# Shaping a minibinder against a DUF3006 family protein

The starting design is a 77-residue helical minibinder that lies across a helix and neighboring strands of its target, a DUF3006 family protein from Halobacteriales. All structures and binding outcomes here are computational predictions, and none comes from an assay.

Target sequence: MIPDGRYVAVVDRIEDGLAAVIPESDDEALEELLVDPEALPQPARHADAVLDIVVADGELSEATYDAEETERRKETTQSRFDRLSKRPPKDEEDDEES

Starting design: SREERRRRAFERFLYAVAELFRRKGREDIAAGLERIAETAADELIDVIFEEVLTGLLRPHERARFAEEIAEVKRLLQ

In silico complex, binder last:
Amino acid sequence: MIPDGRYVAVVDRIEDGLAAVIPESDDEALEELLVDPEALPQPARHADAVLDIVVADGELSEATYDAEETERRKETTQSRFDRLSKRPPKDEEDDEES
Amino acid sequence: SREERRRRAFERFLYAVAELFRRKGREDIAAGLERIAETAADELIDVIFEEVLTGLLRPHERARFAEEIAEVKRLLQ
């Protein structure tokens, strides 16, 4: 059972009429909270939406969408992928003759 | 051979991560990961694996791919 308190959380998925909200604690995966998507702000009803949540008695009691953090995380992911994808493939280096 | 098994485990991991990003609506990242799986040099597998693992996956997502991750780590030793 997750302790009462405030957490940054992420929406992992929305499947079968439930949203899986995962509170974050450094580099650890905490137990997901399964909630009705209508309990989430409308803009946060998608994967990777970042929320500020309040947990009370092991349940989600409040959720606020953090649009700025959501976009910042998307940009960070894009930047990391861009660096990874810019490495020249082995075949392309072999074909640079000419 | 061990090198062939390592390559297949790396590819399986990257394809699994690509599917995650495709479900998130990031087809661009998904297609790029598939391309990297197919074209990355063998001597870069360890570096690319670590960059995907620590840079592109959140902790709860790493738990989701624990079997794929363990297999790559085993074959990198």

The binder's I29, L33, I36 and I48 cover the target helix around F81 and L84, while its K24, H60 and R64 meet the acidic target residues D48 and D12. Below, target residues are labeled as such, and all others belong to the binder. Each design is compared with the working design, the best so far, which stays in place unless a replacement is stated.

## The helical face and the acidic patch

The first design combines L33M and E61R. In helix 2, L33 rests on target F81; in helix 4, E61 sits near the like charges of target D12 and D48. Predicted engagement of the target wanes sharply. M33 still meets target F81, and R61 forms salt bridges with both aspartates. These favorable-looking contacts do not explain the loss.

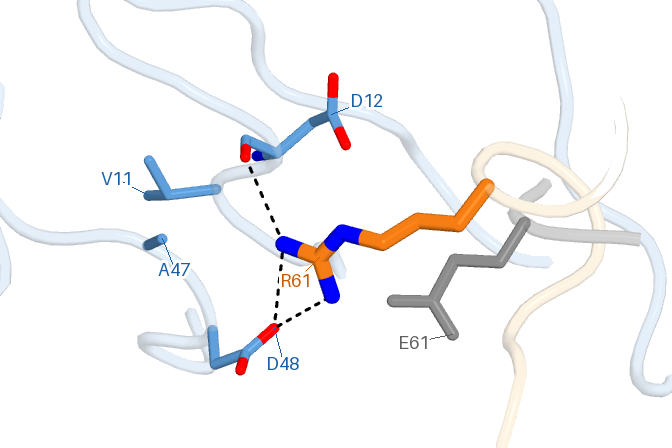
E61R beside target D12 and D48, with the old side chain gray, the new one orange and target residues blue. Here and below, any dashes link polar atoms that lie close in one sampled model; a bond that most other predictions lack is treated as absent in the text.

The next design carries D28S, I36V and A63R. In helix 2, D28 grazes target Q78 and F81, and I36 lies against target L84 and S85; A63 has no stable contact. Predicted affinity goes up, and this becomes the working design. S28 sits clear, V36 keeps target S85, and R63 brushes target A29 and L30. R26 gains contact with target K74, and I29 with target Q78, so the binder may settle more closely along the helix. No single mutation can take the credit.

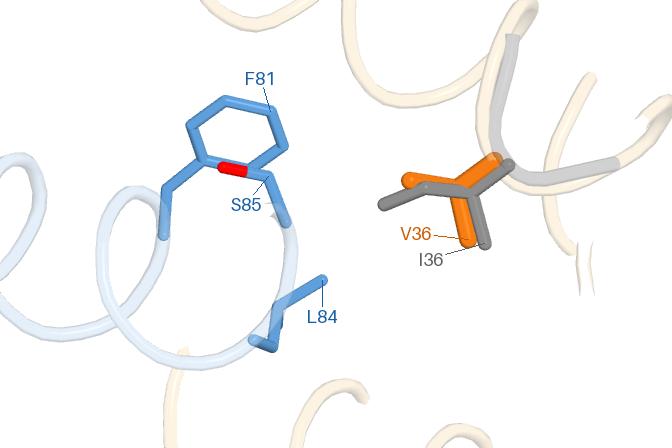
I36V with target F81, L84 and S85.

A41P alters a loop residue touching target P89 and K90, while K73R alters a helix 4 residue away from the interface. If the binder takes on both, its engagement will likely be preserved. P41 retains only target P89, and the binder's R73 makes no steady contact, suggesting that little depends on these changes.

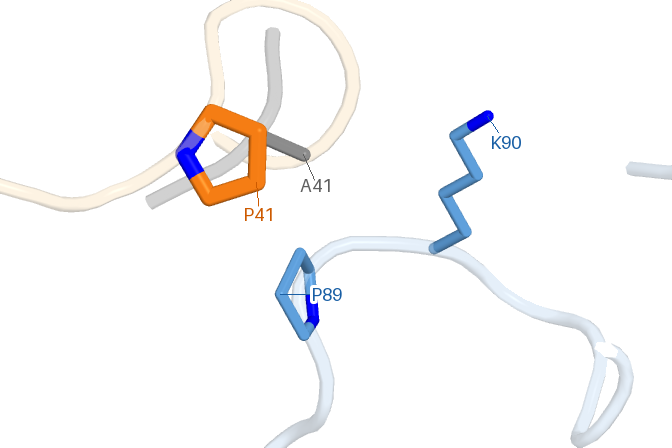
A41P with target P89 and K90.

I29V, G55E and R58E come next. I29 lies against target Q78 and F81, and the backbone of G55 hydrogen-bonds to target R80. The loop residue R58 touches target V10 and pairs with target E24 and D48, though it is also near target R73. Versus the working design, this one is predicted to bind far worse. E55 keeps the backbone bond, but V29 loses target Q78 and E58 faces the like charge of target E24. Reduced packing and repulsion could both contribute.

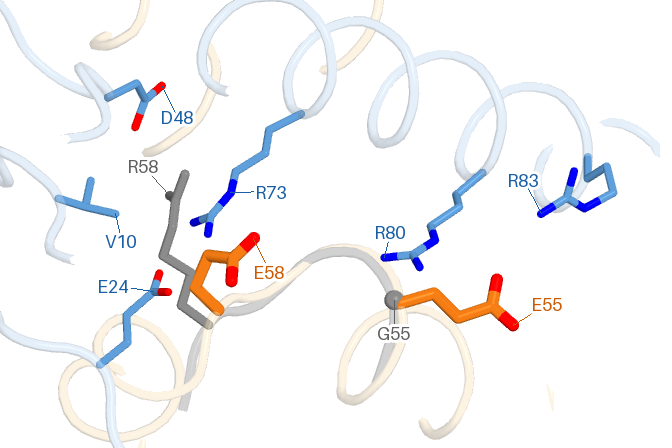
R58E and G55E with target V10, E24, D48 and R80.

Another design joins R26Y, I29S and R58V. The loop residue R26 hydrogen-bonds to target Q78 and the backbone of target K74; I29 and R58 sit as just described. In this binder, the mutations greatly reduce predicted binding. Y26 bonds to target D48 instead, S29 retains only target F81, and V58 loses the salt bridges. The grip around target Q78 probably loosens.

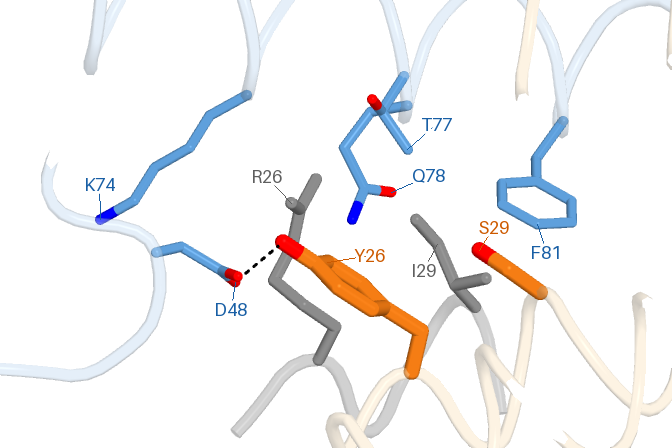
R26Y and I29S with target D48, K74, Q78 and F81.

E51A changes a helix 3 residue that covers target L84 and pairs with target R87; R63K changes the light contact with target A29 and L30. Modelled engagement persists essentially unchanged. A51 only grazes target L84, while K63 hydrogen-bonds to the backbone of target A29. The salt bridge appears dispensable, unless the new bond offsets its loss.

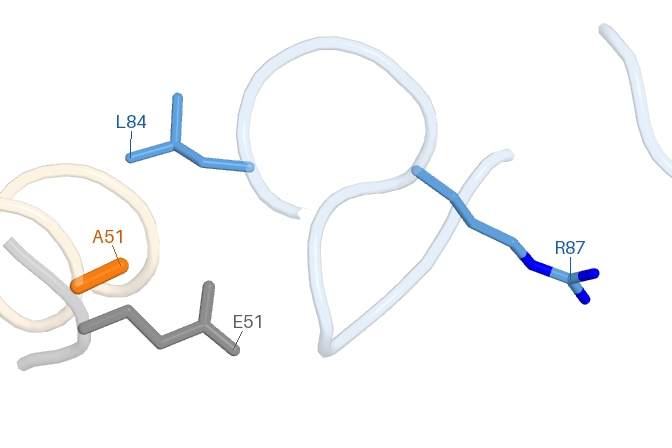
E51A with target L84 and R87.

## Helix 1 and the central contacts

F21Y and I29R replace residues that rest on target T77 and on target Q78 and F81, respectively. Predicted affinity drops steeply. Y21 has no stable contact. R29 still meets target F81 and hydrogen-bonds to target Q78, but R26 leaves target K74 and Q78 for target D48. The more polar side chains may disrupt this whole cluster.

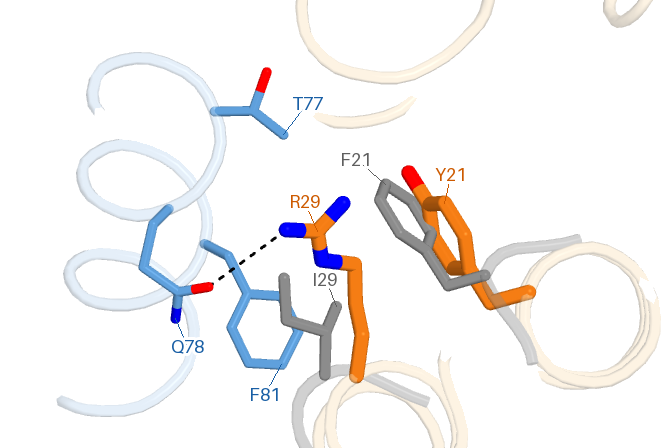
I29R and F21Y with target T77, Q78 and F81.

The following design pairs K24Q with V47M. In helix 1, K24 lies along target A47 and forms a salt bridge with target D48; in helix 3, V47 just reaches target R87. With both mutations, engagement will likely be severely impaired. No reliable binding arrangement emerges, so new contacts cannot be read. Losing the positive charge is one plausible cause.

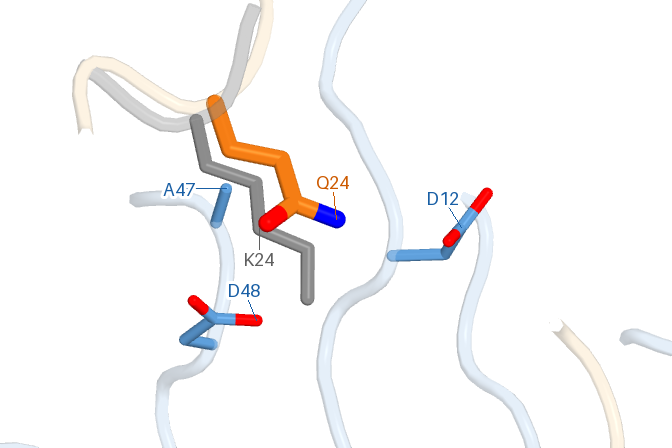
K24Q, laid onto the earlier design's pose, with target D12, A47 and D48.

L33Y and E51Y put tyrosines at positions touching target F81 and L84, with E51 also pairing with target R87. Against the working design, this variant is expected to bind much worse. Both rings reach the hydrophobic partners, but the binder shifts: F21 leaves target T77, and K24 moves from target D48 toward target D12 and R13. The rings may be too bulky for the original fit.

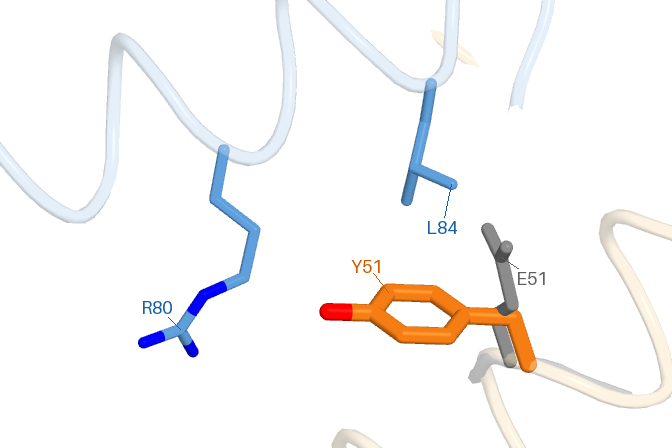
E51Y with target R80 and L84, the old binder laid onto the new pose.

## The rim and the loops

A41Q and E43D alter the turn into helix 3, where A41 touches target P89 and K90, and E43 touches target K90. Together they leave predicted binding about the same. Neither new residue holds a contact, so this edge of the interface probably contributes little.

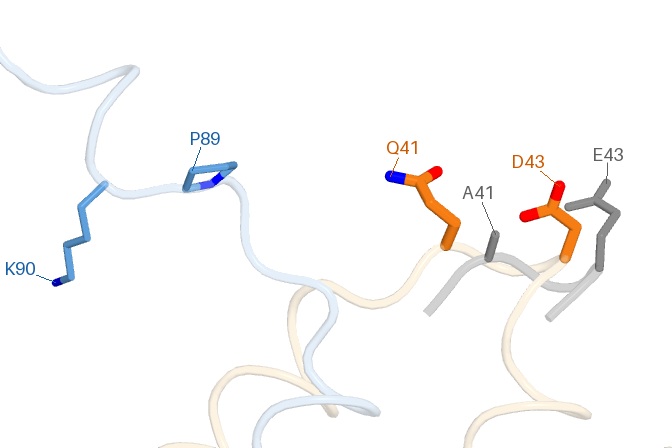
A41Q and E43D with target P89 and K90.

I29V returns with R58G, changing the residue on target Q78 and F81 and the arginine by target V10, E24 and D48. Computed engagement falls away markedly. V29 again loses target Q78, G58 makes no steady contact, and H60 loses its hydrogen bond to target D12. Shortening both side chains may weaken the hold on helix and strands alike.

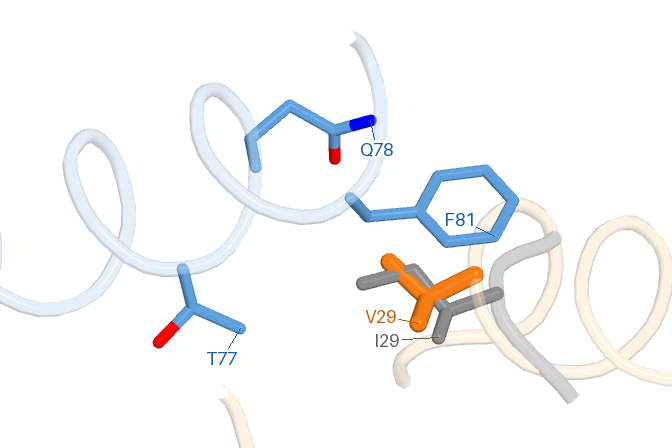
I29V with target T77, Q78 and F81.

I29T, V47L and R63G change that same contact with target Q78 and F81, plus light contacts with target R87 and with target A29 and L30. Predicted affinity is far lower, and the complex cannot be modelled with confidence. Threonine is smaller and more polar than isoleucine and may suit target F81 poorly, though the other mutations could contribute.

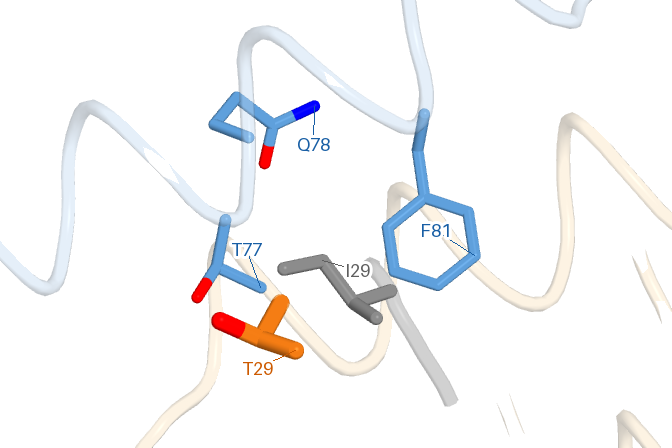
I29T with target T77, Q78 and F81.

F21S and E43W replace residues touching target T77 and K90, respectively. If the binder takes them on, engagement will likely be impaired. Neither new side chain finds a steady partner, and R26 loses its bond to target Q78. As with F21Y, losing the contact with target T77 may unsettle nearby interactions.

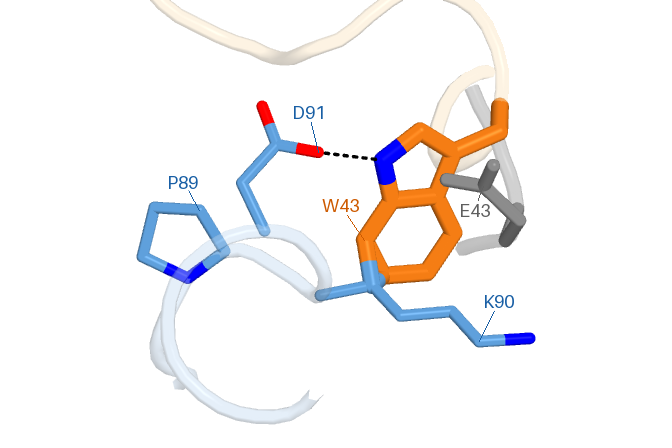
E43W with target P89, K90 and D91.

I29T now accompanies V52I. I29 covers target Q78 and F81, while V52, in helix 3, skims target L84. Relative to the working design, predicted binding is far worse, again without a trustworthy pose. Every substitution of I29 has come with a large loss, which suggests that isoleucine's shape matters, although none is tested alone.

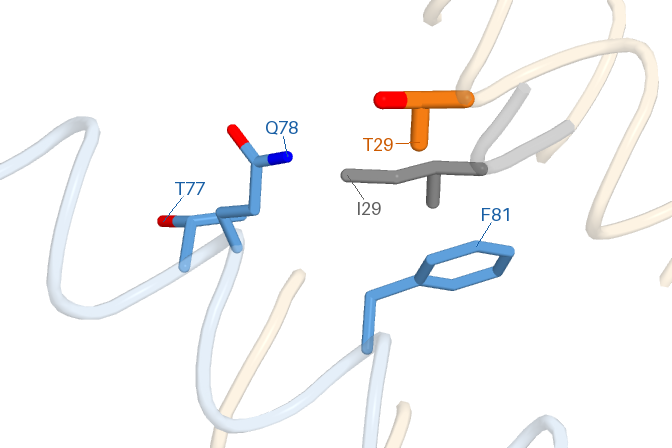
I29T against target T77, Q78 and F81.

E43L and E61V remove acidic side chains, one touching target K90 and the other near target D12 and D48. The pair reduces predicted binding. L43 has no stable contact, V61 only brushes target D12, and R58 loses target V10. As with E61R, removing an apparent repulsion brings no overall gain, and the contacts offer no clear reason.

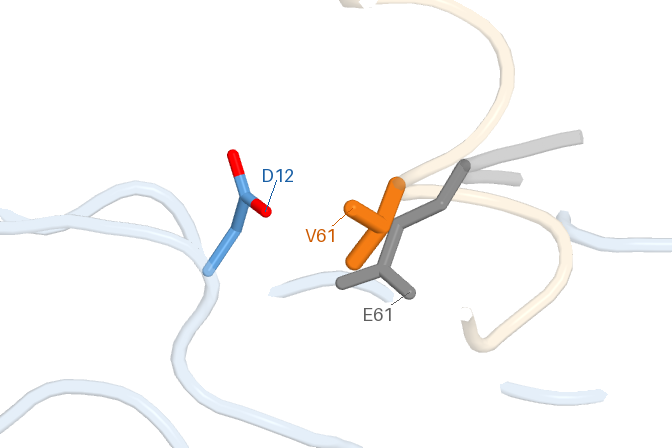
E61V with target D12.

## Around the strands and the start of helix 3

L44E changes a helix 3 residue grazing target R87 and P88, while R58L removes the arginine that touches target V10 and pairs with target E24 and D48. Predicted engagement intensifies, and this becomes the working design. E44 has no steady contact, L58 lightly touches target V10, and E51 loses its salt bridge. Leucine may suit the nonpolar valine while avoiding repulsion from target R73, but its effect cannot be separated from that of L44E. The earlier losses with mutations at position 58 all included an I29 mutation, so they do not show that arginine is needed.

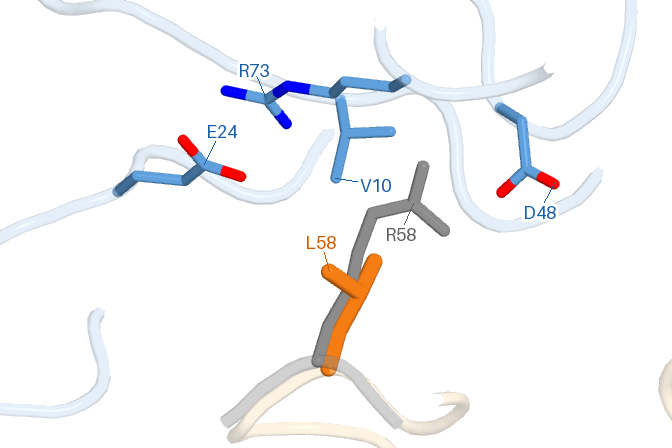
R58L with target V10, E24, D48 and R73.

L20N, in helix 1, is combined with A41P; neither old residue now holds a target contact. Predicted affinity rises, making this the working design. The new residues also stay clear, but R23 gains a salt bridge and a hydrogen bond to target D12, the latter through the aspartate's backbone, and P59 settles on target A29. The benefit is probably indirect. A41P's earlier neutral showing, in a different background, leaves its share uncertain.

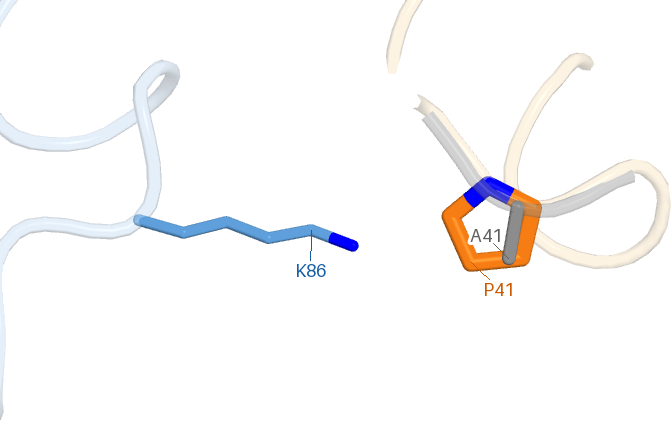
A41P with target K86.

K24A removes the lysine that lies on target A47 and pairs with target D48, while E44M replaces a residue with no stable contact. Versus the working design, the variant is predicted to bind worse. M44 reaches target R87, but A24 scarcely meets its former partners, and R23 loses its hydrogen bond to the target backbone. Together with the K24Q design, this suggests that the lysine's charge and reach matter.

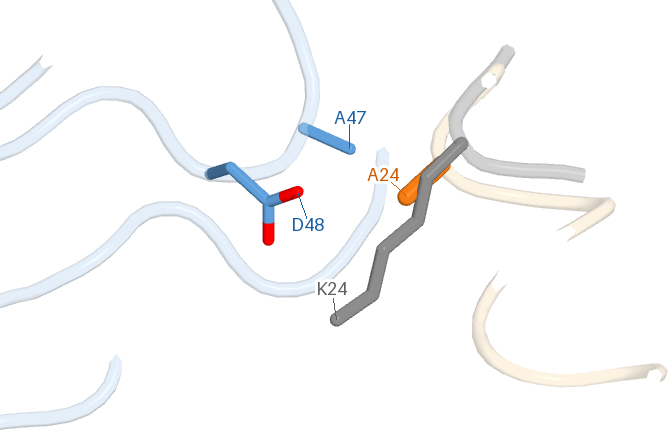
K24A with target A47 and D48.

## What the target favors

The best design overall carries L20N, D28S, I36V, A41P, L44E, R58L and A63R. It is predicted to bind far better than the starting design, with a confidently modelled interface.

Final design: SREERRRRAFERFLYAVAENFRRKGRESIAAGLERVAETAPDEEIDVIFEEVLTGLLLPHERRRFAEEIAEVKRLLQ

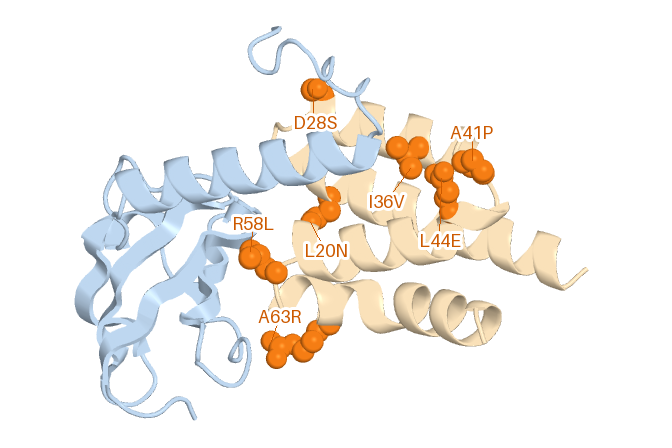
The final complex, with the target pale blue, the binder pale orange and side chains that differ from the start as orange spheres.

Along the target helix, the predictions favor a close hydrophobic fit. F21 meets target T77; I29, L33 and L56 cover target F81; and V36, I48 and V52 surround target L84. R26 adds hydrogen bonds to target K74 and Q78, and the backbone of G55 bonds to target R80.

At the acidic patch, they favor long basic side chains, with K24 on target D48 and both R23 and R64 on target D12, which H60 also hydrogen-bonds. Leucine at position 58 suits target V10, and arginine or lysine at position 63 can reach target A29. Contacts with target R87, P89 and K90 appear optional.

The predictions argue against replacing I29 or F21, removing the charge of K24, or placing tyrosines at positions 33 and 51 together. They also favor keeping E61 despite its acidic neighbors. Because the mutations come in groups, these preferences are inferences, best supported where a pattern recurs, as at position 29.